# Shaping a minibinder against a DUF262 protein

The target is a DUF262 domain-containing protein from Flavobacteriaceae, and this sequence may be just one domain of it: MNTPIKNQILSHKSWKDLEPKVNENLETYDSYYERIEKLNYSHIPKEVIHQWIFPLYNDQNSIKNYSWIDLSKVKFDLIEVKTSFFNDLSIIDDNKKMVNEYPINKFALWHRKFWEDNGTWEIPPIIIDVASFINEKPDNSEMNGKYQLIEGHNRLGTLKLLLKDGRIKIVEKHSVWVMLIED

The site combines loops, parts of helices and a little strand. Our starting binder has 69 residues and three helices: MLEEAIEKVEEEARKYGFPLDTPGAPRVQLVVIKLAKKVAKEKGIDKELLKEIFKFFGFSEEEAEELAN

Modelled complex:
Amino acid sequence: MNTPIKNQILSHKSWKDLEPKVNENLETYDSYYERIEKLNYSHIPKEVIHQWIFPLYNDQNSIKNYSWIDLSKVKFDLIEVKTSFFNDLSIIDDNKKMVNEYPINKFALWHRKFWEDNGTWEIPPIIIDVASFINEKPDNSEMNGKYQLIEGHNRLGTLKLLLKDGRIKIVEKHSVWVMLIED
Amino acid sequence: MLEEAIEKVEEEARKYGFPLDTPGAPRVQLVVIKLAKKVAKEKGIDKELLKEIFKFFGFSEEEAEELAN
């Protein structure tokens, strides 16, 4: 049974098309992707779906802030940004604690080794180009700044901690996925 | 021991699209609970170590205590 009718009304059809099975037997990503790859969303990178839409389909912040977007009309650019870029990145209120308080140890030992070996994250976080969406955004959606983080809050928190710590050599530029409107 | 158990949980969780760093999501929590208990049973891990595994994955001290029972 679904939660409030409001959430169903706010979500665009393209978000609903990407719904994982939510029954008692959780769908694996491989089974999920086989099912959805037949849909017309191949422009969305697999690792964007894997890190965000698939695991967070029912996350209240993802629904509130992004599920209204017509995903058939977006593109994802993989870009490299300087470490200082993140000083101006907007973080929604509910996720500020994760960015500012949670240490690297919280999530994965294999993440730690990748950071040690490479000086950055293995999987690029996802940000949204706010200007592309601000004029159509629902009133109750949170979108601020020039760019806002969609997913990767612990990775950003880890970056901040490691920069302060100084024990690991951090590279100058980091990869991010940018969601914007396709022209 | 703790590191090995954590690595095993993470390895299995990847099959379910375990998000790399969003442990509070309901789907992630369910996966972690299920897999941590499975690993603990398979490796004979006691309640105190299982509690530490849950805390590593983001459960509060109180939640981890309840789940490890």

Nothing here is measured; both the structures and the effects on binding are computational predictions. Each trial mutates the best design so far, called the reference.

## The binder's central loop and helix 1

How does the binder fare with P19→D and A25→S? It is predicted to bind about as well as the reference. Position 19 trades a graze of the target's Q51 for grazes of H111 and I123. S25 hydrogen-bonds to the target's P55 backbone, but the binder's R27 loses its hold on L26 and E27. Gains and losses may cancel, and neither mutation stays.

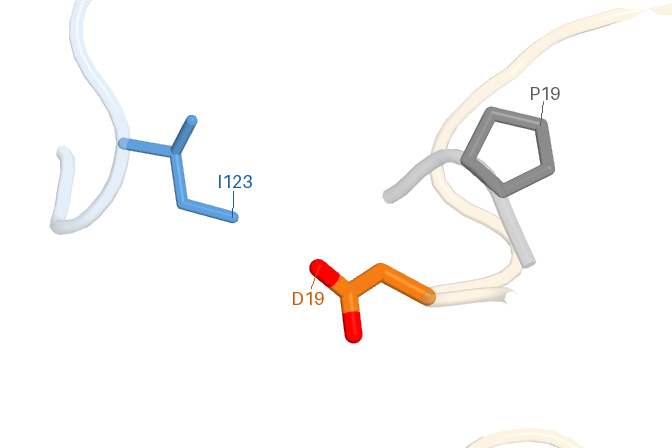
P19→D near the target's I123, with the old binder laid onto the new pose; old side chains are gray, new ones orange and target residues blue. The close-ups each come from a single predicted structure, whose polar contacts are dashed; only those that persist from model to model count as bonds in the text.

Do Y16→I, P19→L and L30→K compromise binding? No, the prediction is a large improvement, and this becomes the reference. The pose shifts. At the end of helix 1, I16 still packs on the target's T28 and adds a backbone hydrogen bond with Y29. L19 packs against the target's H50, Q51 and I123, while K30 in helix 2 newly reaches L26. Leucine plausibly fills space that proline and aspartate only skim, though the credit is shared.

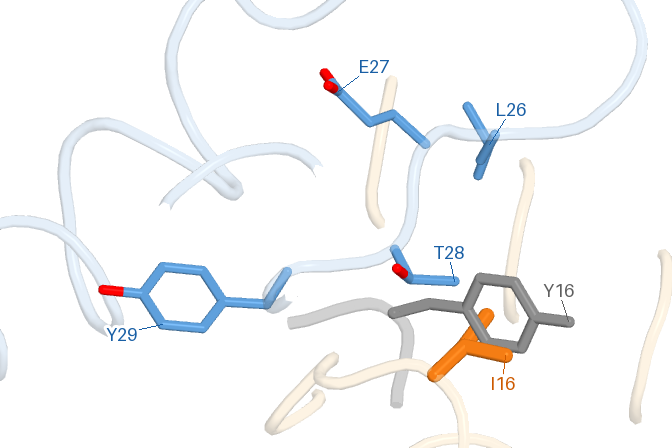
Y16→I beside the target's L26, E27, T28 and Y29.

If we introduce I6→W and G17→Q, does binding go down? Yes, predicted binding drops sharply, with no reliable pose, so both are discarded. In the reference, I6 rests on the target's L109, and the backbone of loop residue G17 hydrogen-bonds to the target's H50. Either added bulk could be responsible.

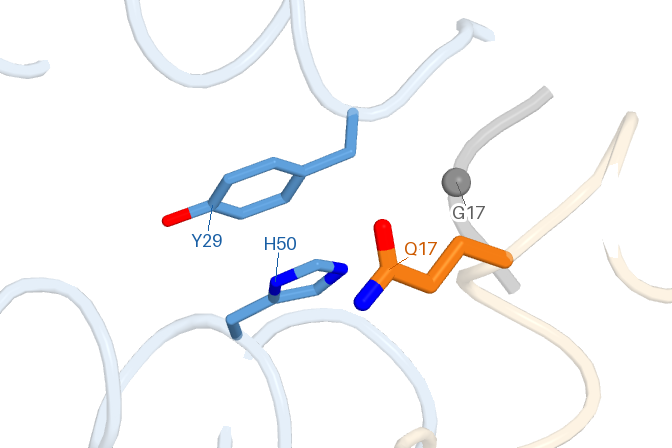
G17→Q near the target's Y29 and H50, with the variant laid onto the earlier pose.

## Helices 2 and 3 and the neighboring loops

How does the V31→A, G58→E variant compare? It is predicted to bind more tightly and becomes the reference. Alanine in helix 2 only brushes the target's L26, where valine packed. In the loop after helix 3, glycine had no steady partner, whereas E58 packs on the target's K106 and forms a salt bridge. That charge pairing is a likely contributor, though it is not tested alone.

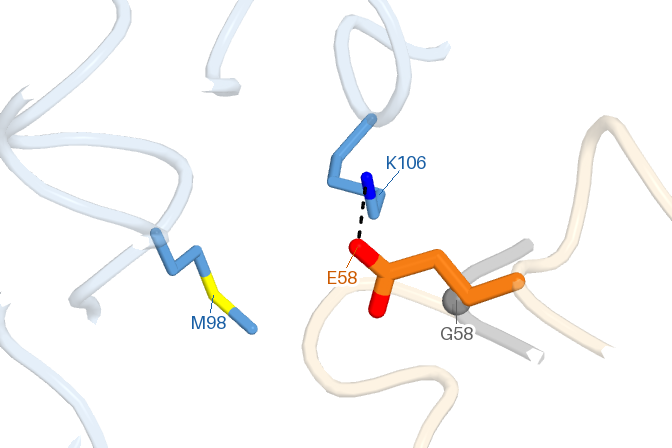
G58→E with the target's M98 and K106.

Do K34→Q and A36→G in helix 2 weaken binding? No, the computed result roughly matches the reference, which stays. Lysine grazed the target's N25 and L26; glutamine packs on L26 and hydrogen-bonds to the E24 backbone. Position 36 has no steady contact either way. Glycine's poor helix propensity might offset the gain.

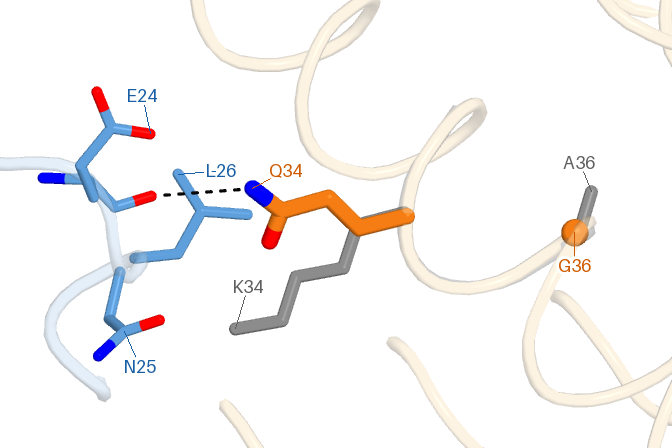
K34→Q and A36→G, with the target's E24, N25 and L26.

With E10→W, F18→T and F56→T, does binding fall? Yes, steeply in the prediction: no dependable pose emerges, and we keep none of them. E10 in helix 1 lay against the target's W110, F18 in the loop against L26, F54 and P55, and F56 in helix 3 against N105. Threonine probably cannot cover F18's hydrophobic patch, but any of the three could matter.

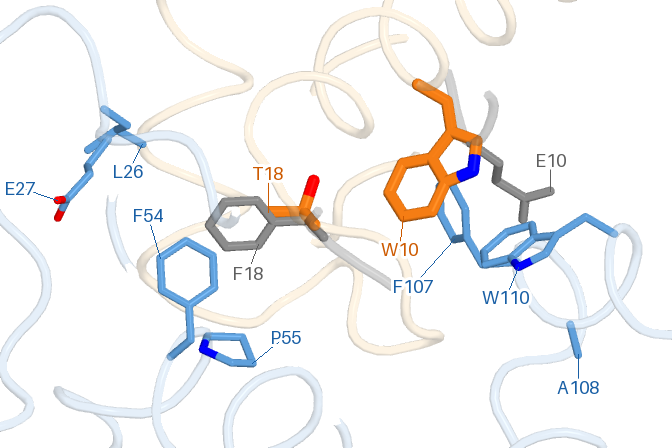
E10→W and F18→T among the target's L26, F54, P55 and W110.

What happens with G17→M and A31→M? Predicted binding is much weaker, the pose is uncertain, and the reference stands. A31 only brushed the target's L26, so methionine may crowd it. G17, whose backbone meets the target's H50, is again replaced, hinting that this turn needs glycine's small size or unusual backbone angles.

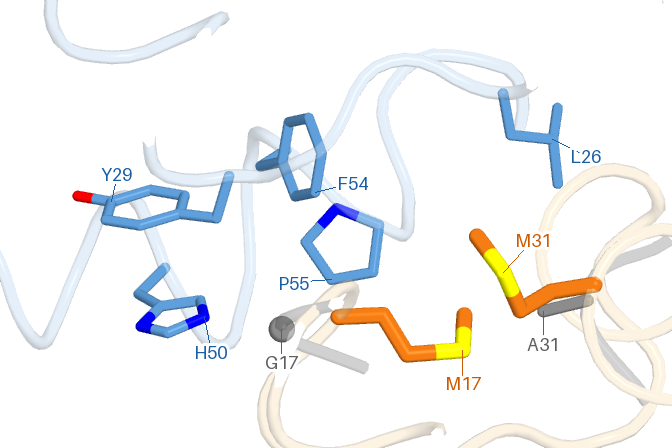
G17→M and A31→M near the target's L26, Y29 and H50.

## The flanking helices and the contact with the target's P55

Do R14→W and F56→S compromise binding? Yes, the variant is predicted to bind more weakly and is set aside. In helix 1, tryptophan packs on the target's W110 as arginine did, but the binder's E10 loses that contact. Serine gives up F56's packing on the target's N105. Both small polar replacements at 56 accompany losses, suggesting that the ring is useful.

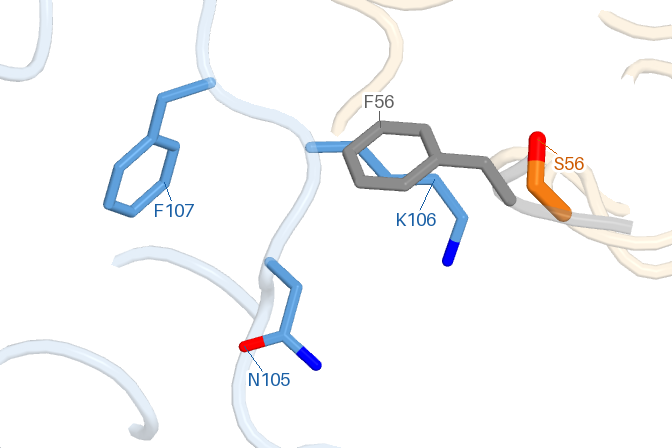
F56→S near the target's N105, K106 and F107.

If we make I6→V and E58→D, does binding go down? No, it is expected to hold about steady, so the reference is unchanged. Valine still packs on the target's L109. Aspartate loses glutamate's packing on the target's K106 but keeps the salt bridge, while the binder's F56 gains K106 and L109. Charge may count for more than length at 58.

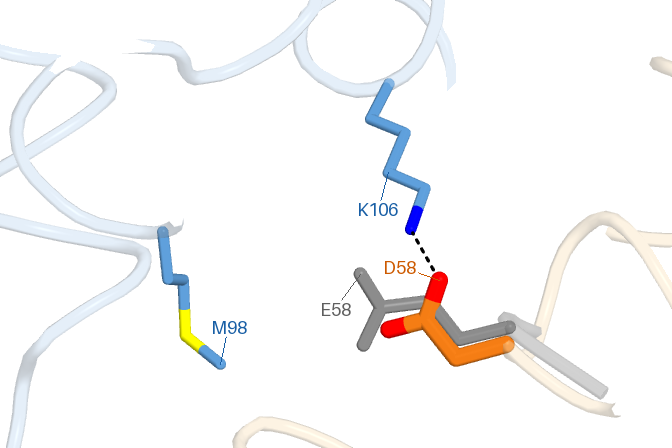
E58→D with the target's M98 and K106.

How do R27→K and E58→R affect binding? It is predicted to be far weaker, with no trustworthy pose, and both are dropped. R27 in helix 2 packed on the target's P20 and P55 and hydrogen-bonded to the F54 backbone. Lysine keeps the charge but lacks arginine's flat, branched hydrogen-bonding tip. Meanwhile, R58 would face the target's K106 with a like charge.

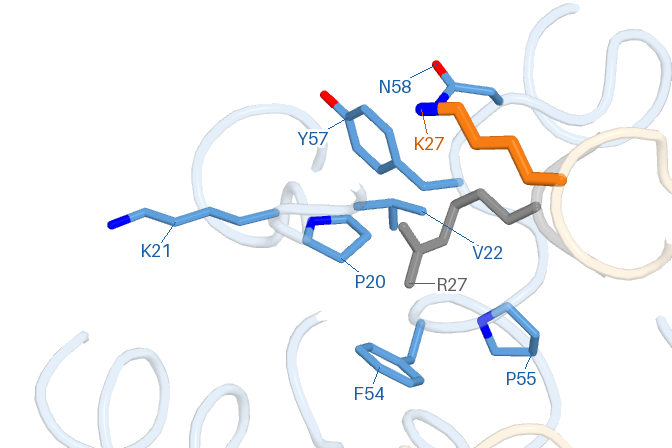
R27→K among target residues including P20, F54 and P55.

Do G17→L, R27→K and E58→Q hurt binding? Yes, badly in the prediction; the pose is again unresolved, and none is retained. Glutamine avoids repelling the target's K106 but cannot form the salt bridge. With the binder's G17 and R27 also altered, its hydrogen bonds to the target's H50 and F54 are at risk, so we cannot assign blame.

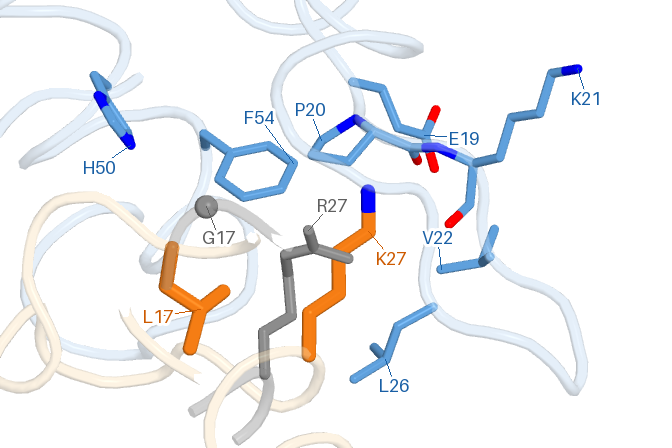
R27→K and G17→L near the target's P20, H50 and F54, with the variant laid onto the earlier pose.

With R14→A, F18→P and P26→A, does binding drop? Yes, the computed loss is large, no convincing pose remains, and the reference holds. R14 packed on the target's W110, F18 on L26, F54 and P55, and P26, early in helix 2, on N58 and D59. All three side chains shrink, probably removing too much packing, and moving a proline may reshape the loop.

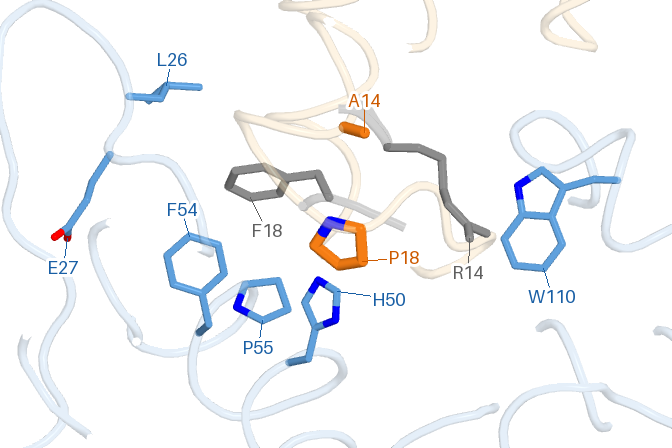
F18→P and R14→A near the target's L26, F54, P55 and W110.

## Around the target's E151 and D59, and the binder's periphery

How does the K8→A, T22→K variant bind? More tightly, the prediction says, making it the reference. Position 8 in helix 1 has no steady target contact before or after. In the loop, T22 packed on the target's L56 and hydrogen-bonded to E151. K22 keeps L56, adds packing on M98, E151 and H153, salt-bridges E151 and hydrogen-bonds to H153. A long chain with a positive tip suits this partly greasy, partly acidic spot, making K22 the likelier contributor.

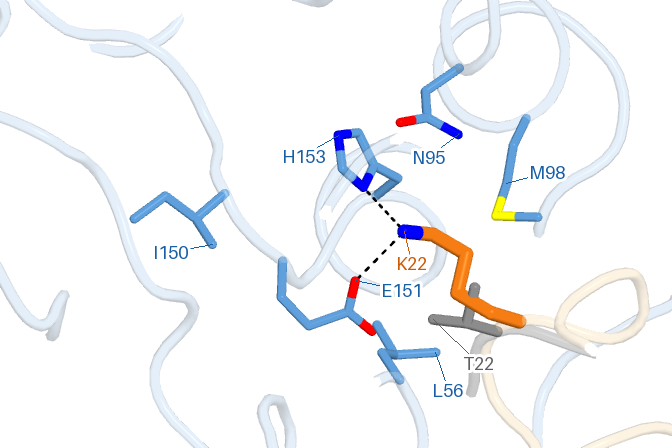
T22→K among the target's L56, M98, E151 and H153.

Do I6→V and F57→Y compromise binding? No, they are predicted to improve it, and both are carried forward. I6 has no steady contact in this reference, and V6 merely grazes the target's W110. Position 57 in helix 3 has no lasting partner either way, and the binder's K34 loses a hydrogen bond to the target's N25. The contacts do not explain this gain.

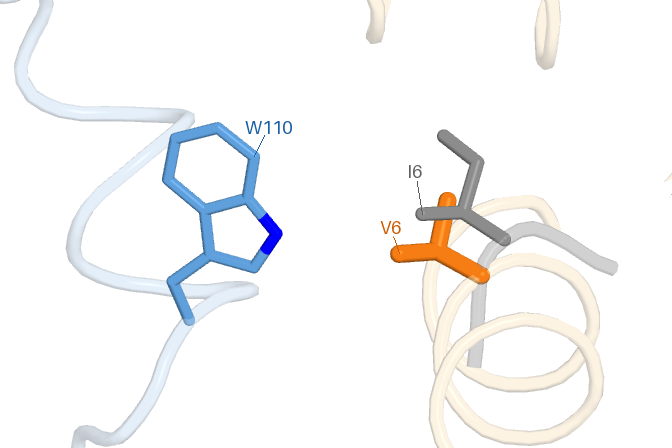
I6→V near the target's W110.

If we introduce E3→L and A25→S, does binding go down? No, the modelled result is about level, and neither is adopted. Alanine skimmed the target's L56 and D59; serine packs on D59 and hydrogen-bonds to it. However, L3 in helix 1 only brushes the target's L109, where glutamate packed, and the binder's L19 loses H50. Again, S25's hydrogen bond comes without a net gain.

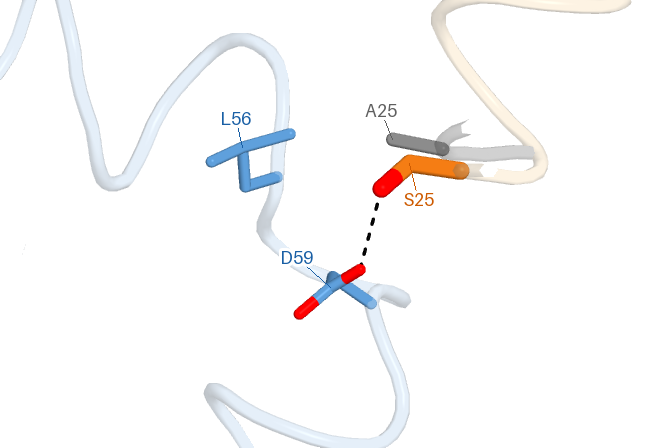
A25→S beside the target's L56 and D59.

How does binding respond to D21→E and R27→E? It is predicted to be far weaker, so both are rejected. In the loop, E21 keeps aspartate's salt bridge to the target's R155 and adds packing, but brings its negative charge close to E151. E27 keeps the target's P55 and gains V22 and N58, yet loses P20 and the F54 backbone bond. Repulsion and the missing arginine may outweigh the new contacts.

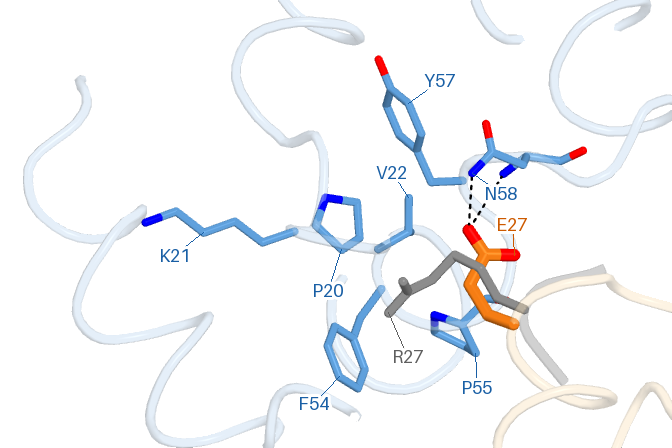
R27→E among the target's P20, V22, F54, P55 and N58.

Do L2→S and A25→G compromise binding? Yes, the predicted loss is large, and we keep the reference. Position 2 in helix 1 has no steady target contact in either form, and G25 only grazes the target's D59. Nearby, the binder's K22 loses its L56 packing, E151 salt bridge and H153 hydrogen bond. Glycine may loosen the loop, although serine could also disturb helix 1.

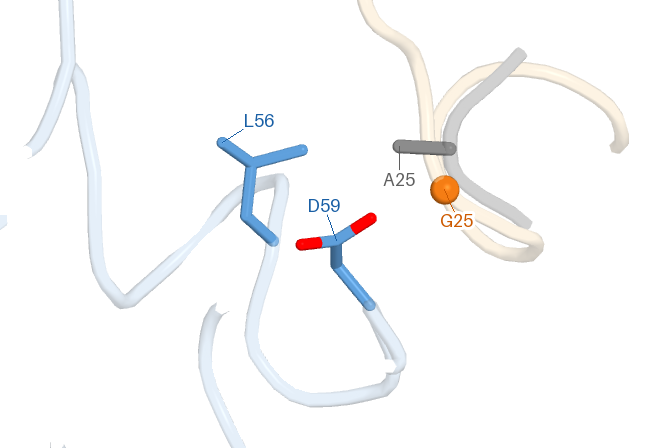
A25→G beside the target's L56 and D59.

## The whole interface

The best design carries I6→V, K8→A, Y16→I, P19→L, T22→K, L30→K, V31→A, F57→Y and G58→E. It is predicted to bind far better than the start, with a confidently modelled interface: MLEEAVEAVEEEARKIGFLLDKPGAPRVQKAVIKLAKKVAKEKGIDKELLKEIFKFYEFSEEEAEELAN

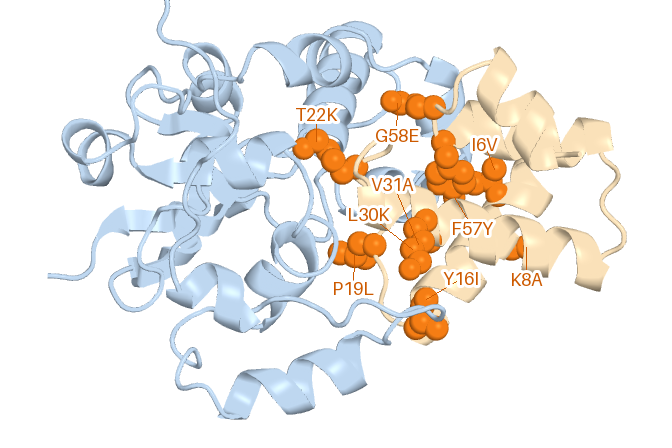
The final complex, with the target pale blue, the binder pale orange and side chains that differ from the start as orange spheres.

What does this target want? Since the mutations come in groups, each preference is an inference. The predictions favor hydrophobic side chains around the binder's G17: I16 on the target's L26 and T28, F18 on F54 and P55, and L19 on H50, Q51 and I123. They favor complementary charges further along that loop, with D21 facing the target's R155 and K22 facing E151.

In the binder's helix 2, they favor arginine at 27 against the target's P20, F54 and P55, with K30, A31 and K34 around L26. At the edge, they favor the binder's F56 and, more tentatively, an acid at 58, whose bridge to the target's K106 is not among the final design's main contacts.

The predictions argue against replacing the binder's G17, F18 or R27, shrinking F56, or putting glycine at 25. They also caution that an extra hydrogen bond does not by itself make a better design.